# Binder variants against elongation factor 1-beta

The target was elongation factor 1-beta from Thermoplasmata.

Target sequence: MNALNAGLWGRDKMGEVSMTIRIMPDDAGMDMEKLKESVVKVLPDYAKLVGTEEKPIAFGLKALLVKIIMPDQSPDELIDKISTVEHVENAEIQDLSLI

Starting minibinder: PSLMERVAEISREVTEEFNGILDDLEVGDDYVIVKVTLTDEEGREVPITVHIMAEPLSPDYVLVRYLADGIKTGLLYEFAARLRDRVRELQAQ

Computed backbone of the complex, before any changes:
Amino acid sequence: MNALNAGLWGRDKMGEVSMTIRIMPDDAGMDMEKLKESVVKVLPDYAKLVGTEEKPIAFGLKALLVKIIMPDQSPDELIDKISTVEHVENAEIQDLSLI
Amino acid sequence: PSLMERVAEISREVTEEFNGILDDLEVGDDYVIVKVTLTDEEGREVPITVHIMAEPLSPDYVLVRYLADGIKTGLLYEFAARLRDRVRELQAQ
Repeated sequence: MNALNAGLWGRDKMGEVSMTIRIMPDDAGMDMEKLKESVVKVLPDYAKLVGTEEKPIAFGLKALLVKIIMPDQSPDELIDKISTVEHVENAEIQDLSLI
Repeated sequence: PSLMERVAEISREVTEEFNGILDDLEVGDDYVIVKVTLTDEEGREVPITVHIMAEPLSPDYVLVRYLADGIKTGLLYEFAARLRDRVRELQAQ
């Protein structure tokens, strides 16, 4: 494997896939700051956190939105990792951008 | 045919590769919007919209962006990425 196939040129492109992941807690009373902390801890090194926000969904229930930039590859591993976090009911890509 | 018309034909072909239903195909001067319904491995219908947008960098080169939304991560990425790969192959000739 030569240096070009190591794939990076020594430069970190800001990622070739950007996405917003919508995370639903399993309980409307969930402490959303603690949920955020738990999700951030499982992010793999290749997934760069851009930001987070909370979005009201229904009475008392909020979604956690997590914005990610990552290399051009399937997001399935990332979503699987987030889905294993305690109190995460659901993690889905809301939107995705490729170049 | 124009670049966008060729991209539209690629969109039809990729939809067929995924055994999808092409719900709508809008072709503009510098974009294509593809709306499809795919079926996931559990048999559920998954609506996907992909905006393919051209951004000219020079007279002989066009950057294409893919904006996709949907609710099934694997299908969303795979469909959009296949479209991008096909368009890249076209532009490499």

All structures and outcomes described here were computed rather than measured, and real binding may differ.

## The strand pairing and the helices

The first step was Y66W, in the binder's fourth strand. Y66 formed a backbone hydrogen bond with target L98 and also rested against that residue. The predicted call was that binding went down, so the starting design was retained. The variant could not be placed on the target with confidence. Tryptophan is aromatic like tyrosine, but its larger ring system may have fitted poorly beside target L98.

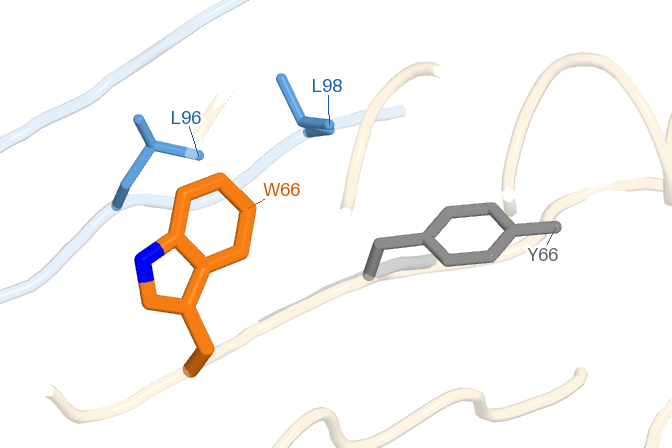
Y66W laid onto the earlier pose, with the old side chain gray, the new one orange, and target L96 and L98 blue. The close-ups each come from a single predicted structure, whose polar contacts are dashed; the description keeps to bonds found in a majority of the models.

Y77T altered the binder's second helix, where the tyrosine hydrogen-bonded to target D72 and the backbone of Q73 while lying against Q73, S74, P75, L96 and L98. In the calculation, the change appeared to compromise binding severely, and it was dropped. No reliable complex emerged. Threonine kept a hydroxyl group but was probably too short to span the target's leucines and polar loop.

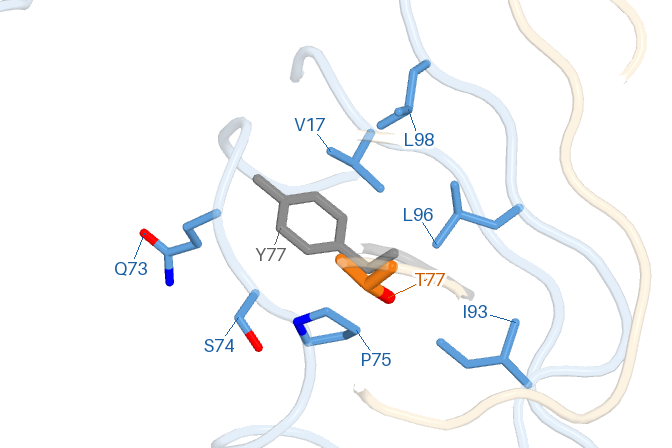
Y77T laid onto the earlier pose, with target residues including Q73, P75, L96 and L98.

A68F put a ring on a strand residue whose backbone paired with target L96. It was likely a large setback and was not kept. The binder's placement became uncertain, which suggested that the paired strands left too little room for phenylalanine.

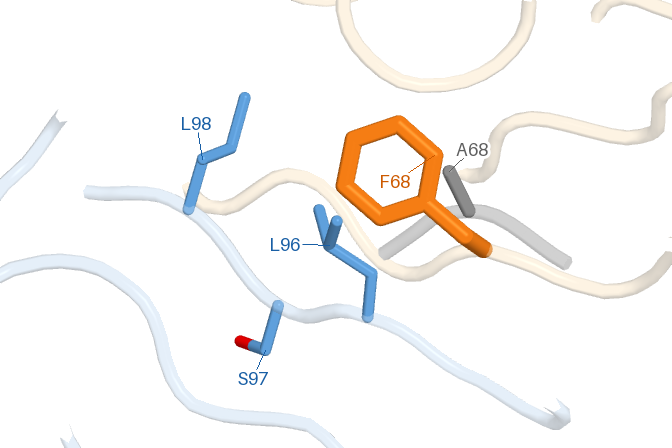
A68F laid onto the earlier pose, beside target L96, S97 and L98.

E16K reversed a charge in the binder's first helix, at a position with no consistent target contact. With E16K in place, the binder was predicted to roughly match the best design so far, and E16 stayed. The lysine found no lasting partner either, although the pose shifted and binder R65 came against target I99. This charge probably lay too far from the target to matter.

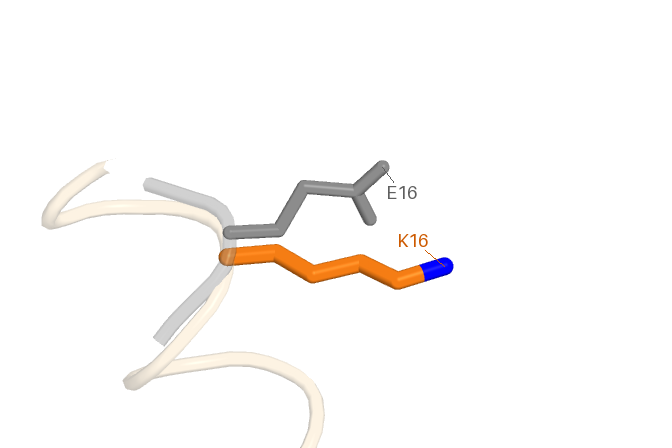
E16K, with no target residue close enough to be drawn.

## The end of the fourth strand and its loop

D69I replaced a strand aspartate that only grazed target Q94 and D95. By prediction, it left the binder holding the target more tightly, and the variant became the best design so far. The isoleucine touched the same residues just as lightly, but the pose moved: binder Y66 gained a backbone hydrogen bond to target S97, while binder T73 lost its hydrogen bond to target D76. Removing a negative charge near target D95 may have helped, as may isoleucine's preference for strands.

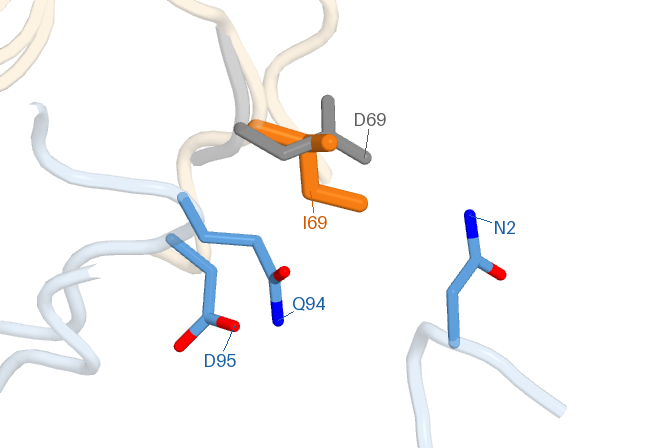
D69I near target N2, Q94 and D95, with the old binder laid onto the new pose.

G70V changed the following loop residue, whose backbone was hydrogen-bonded to that of target Q94. It made predicted binding much weaker and was discarded. There was no dependable pose to inspect. Glycine can adopt backbone angles that are costly for valine, and the loop may have needed that freedom.

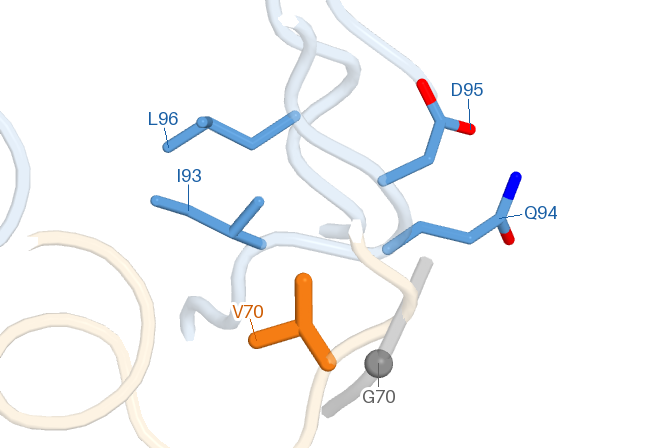
G70V beside target I93, Q94, D95 and L96.

A68V modestly enlarged the alanine that paired with the backbone of target L96. The computed verdict was that binding fell sharply, so alanine remained. Valine kept the pairing and added packing against target L96, but the bond between binder Y66 and target S97 disappeared. Together with A68F, this suggested that extra bulk here disturbed the fit of the strands, even when it created a contact.

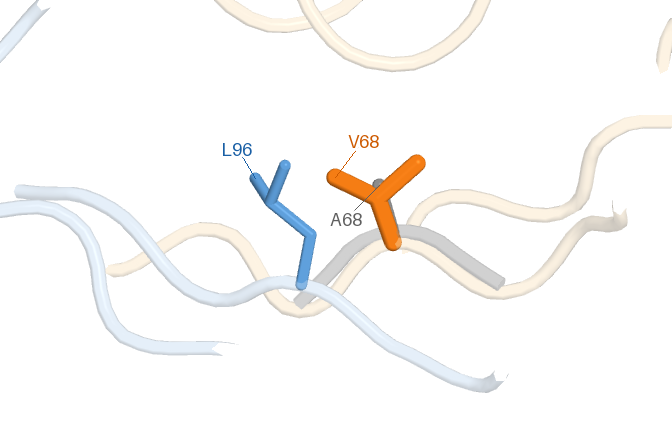
A68V beside target L96, with the old binder laid onto the new pose.

## Along the target's terminal strand

Y66R introduced a charge where tyrosine lay against target L98 and I99 and made backbone hydrogen bonds to S97 and L98. According to the model, it appeared to harm binding greatly, and it was rejected. In a shifted pose, the arginine merely brushed target L96. Binder A68 lost its pairing with that leucine, binder Y77 lost its packing on it, and binder R84 lost a hydrogen bond to the backbone of target I99. A flexible, charged chain was presumably a poor substitute for a ring on this nonpolar surface.

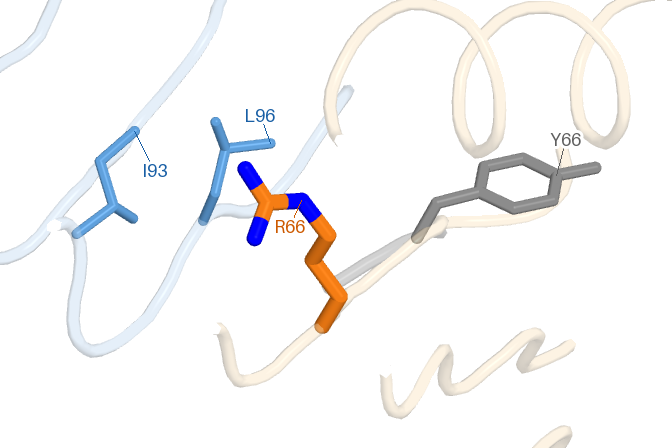
Y66R near target I93 and L96, with the old binder laid onto the new pose.

A81F enlarged a residue of the second helix that made only glancing contact with target L98. It was likely a major setback and was set aside. The ring reached target V17, D72 and L98, but the binder moved. Its Y77 lost both the hydrogen bond to target D72 and the packing on target L96, and its Y66 lost the bond to target S97. The new ring seemed to compete with Y77 for space.

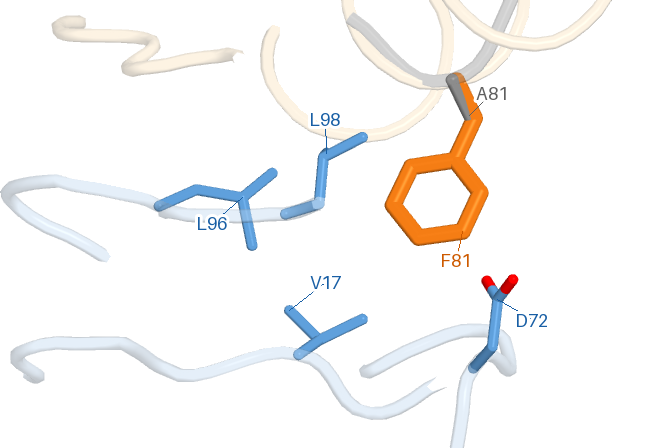
A81F among target V17, D72, L96 and L98, with the old binder laid onto the new pose.

G70T placed a small polar side chain on the glycine that paired with target Q94. With it in place, the binder was predicted to fall far short of the best design so far, which stood unchanged. The model found no convincing arrangement. As threonine fared like valine, the difficulty probably lay in size or backbone geometry rather than polarity.

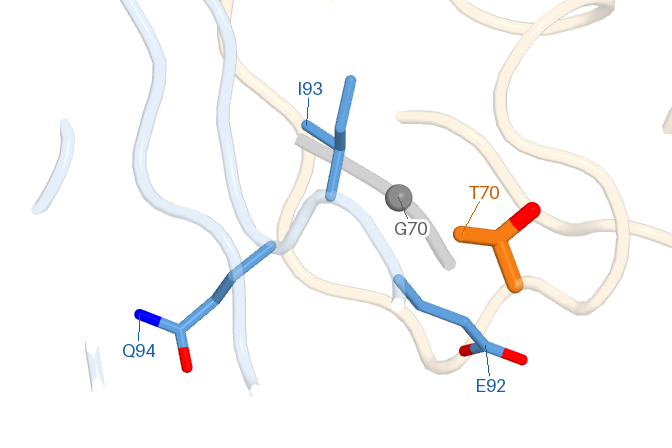
G70T laid onto the earlier pose, beside target E92, I93 and Q94.

A81M put a long, flexible side chain in place of the alanine that skimmed target L98. Probably, judging by the prediction, it left the binder attached far less tightly, and it was not adopted. Methionine made only slight contact with target D72 and L98, and the bond from binder Y66 to target S97 was again lost. Both substitutions at position 81 pointed to a need for a small residue.

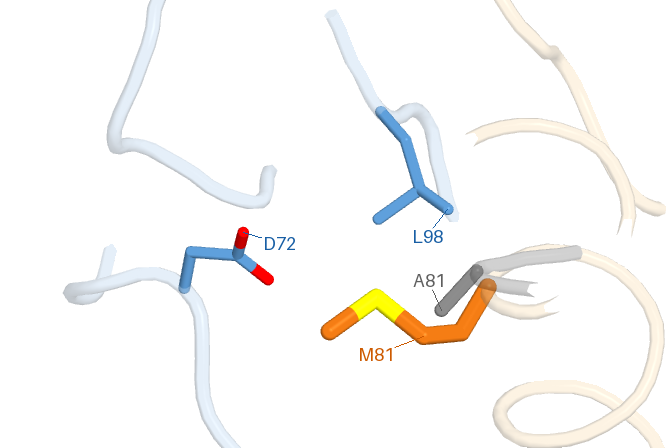
A81M beside target D72 and L98.

Y66L exchanged the ring that covered target L98 and I99 for a smaller hydrophobic group. It made modelled binding weaker, so tyrosine was kept. Leucine preserved the backbone hydrogen bonds to target S97 and L98 but no longer packed against L98 or I99. The ring therefore seemed to contribute something beyond the strand pairing.

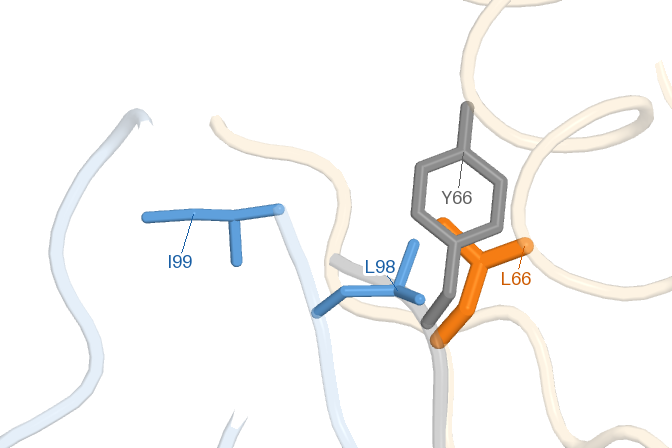
Y66L beside target L98 and I99.

## The edges of the interface

Y61S removed a ring early in the binder's fourth strand that had no persistent contact with the target. The predicted call was that binding went up, and Y61S+D69I became the best design so far. Serine made no steady contact either, although target M14 was nearby. The contacts did not explain this result.

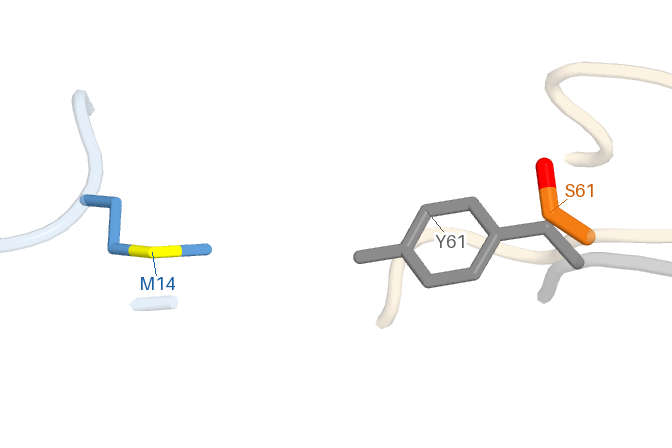
Y61S near target M14.

T73P came near the start of the second helix, where threonine sat against target P75, I79 and I93. In the calculation, it appeared to boost binding greatly, making Y61S+D69I+T73P the best design so far. Proline kept those partners, while binder L67 gained packing on target D95 and binder I71 on target E92. Its nonpolar ring plausibly suited this hydrophobic patch. Proline is also well tolerated in the first turn of a helix, and its rigidity may have steadied the preceding loop.

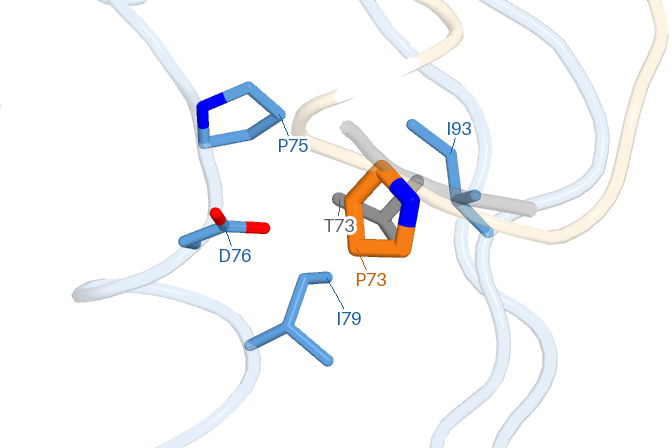
T73P among target P75, D76, I79 and I93.

## The paired strands and their ends

Y66L was then tried in this new background, where the tyrosine rested on target L98 and made backbone hydrogen bonds to S97 and L98. It was likely a severe setback and was dropped again. The strand pairing slipped by two residues: binder L66 now paired with target L96, and binder V64 with target L98. Binder L57 reached target I99, and binder R65 left I99 for a salt bridge with target D95, but binder A68 and G70 lost their backbone partners. The tyrosine may thus have helped to hold the strands in register.

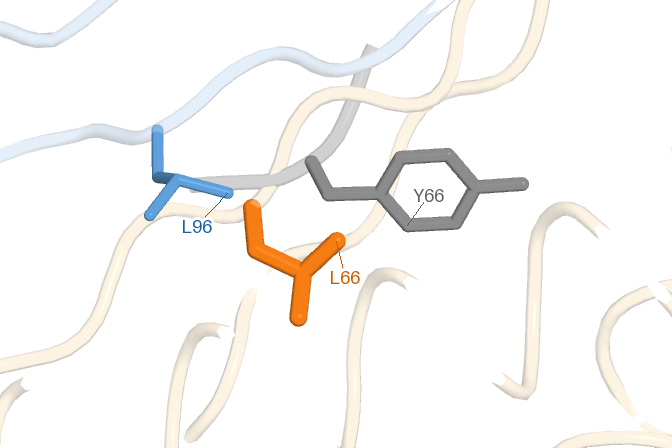
Y66L beside target L96, with the old binder laid onto the new pose.

R65W replaced the neighboring arginine, which leaned on target I99. With tryptophan there, the binder was expected to underperform the best design so far by a wide margin, and R65 stayed. The new ring scarcely reached target L96 and S97. The register slipped as before, with binder V64 pairing with target L98 and binder Y66 leaving target S97 and L98 for L96. The bulky ring may have been hard to accommodate in the original alignment.

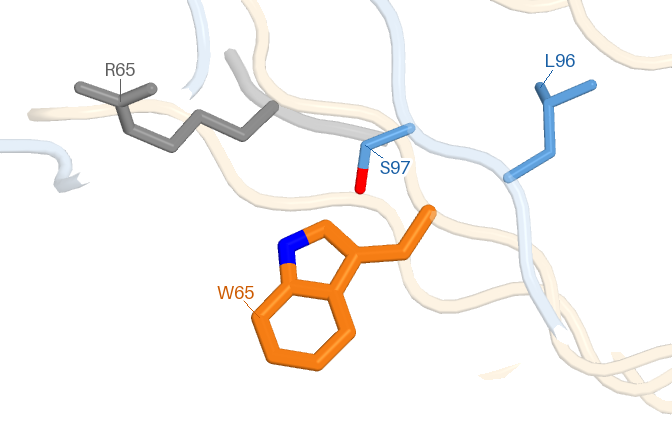
R65W near target L96 and S97, with the old binder laid onto the new pose.

R88W changed an arginine of the second helix that hydrogen-bonded to the backbone of I99, the target's last residue. The model suggested that it left the binder less tightly bound, and it was not carried forward. Tryptophan only grazed target I99. Binder A80 gained packing on target L98, but binder Y66 and G70 lost their bonds to target S97 and Q94, and binder L76 came away from target D95. Arginine's reach and positive charge probably suited the end of the target chain better.

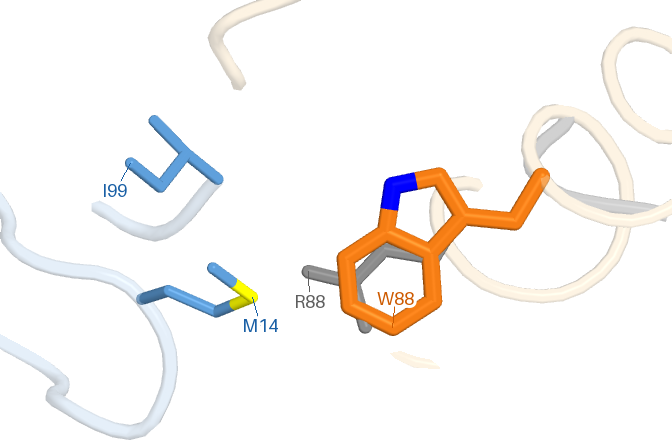
R88W near target M14 and I99.

G70M added an unbranched side chain to the glycine paired with target Q94. It made computed binding much weaker, and glycine was retained. Once more, the complex could not be modelled with confidence. Since methionine fared like valine and threonine, branching alone was an unlikely cause, and the loop probably depended on glycine's small size or backbone freedom.

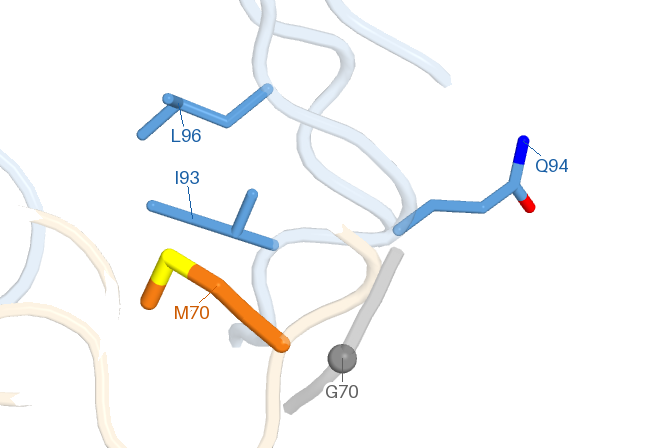
G70M beside target I93, Q94 and L96.

## The whole interface

The best design overall was Y61S+D69I+T73P. It was predicted to bind far better than the starting design, through a confidently modelled interface.

Final sequence: PSLMERVAEISREVTEEFNGILDDLEVGDDYVIVKVTLTDEEGREVPITVHIMAEPLSPDSVLVRYLAIGIKPGLLYEFAARLRDRVRELQAQ

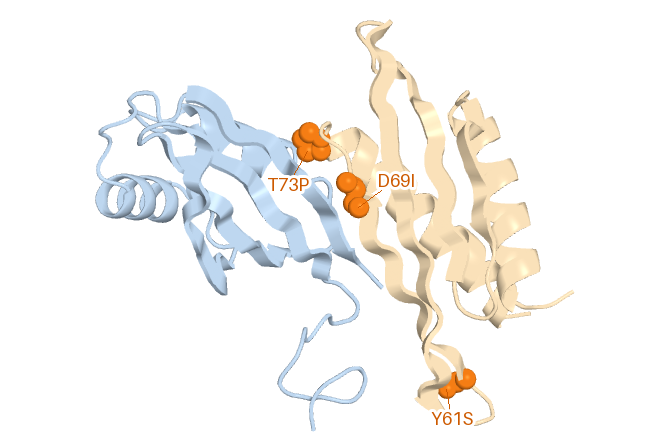
The final complex, with the target pale blue, the binder pale orange, and side chains that differ from the start as orange spheres.

The predictions favored a binder that paired its strand with the target's terminal strand, joining the backbones of binder Y66, A68 and G70 to target L98, L96 and Q94, respectively. Tyrosine did best at position 66, alanine at 68 and glycine at 70. Arginine was preferred to tryptophan at 65, isoleucine to aspartate at 69 and, for unclear reasons, serine to tyrosine at 61.

On the binder's second helix, they favored proline at 73 against target P75, I79 and I93, and tyrosine at 77 to bridge the target's leucines and D72. Position 81 did best when small. Binder R88 reached the backbone of target I99, and binder R84, which was never varied, formed a salt bridge with target D72.

The changes to avoid, by these predictions, were added bulk at binder positions 68, 70 and 81, loss of the tyrosine at 66 or 77, and tryptophan at 65 or 88. New contacts did not compensate for disturbing the strand pairing.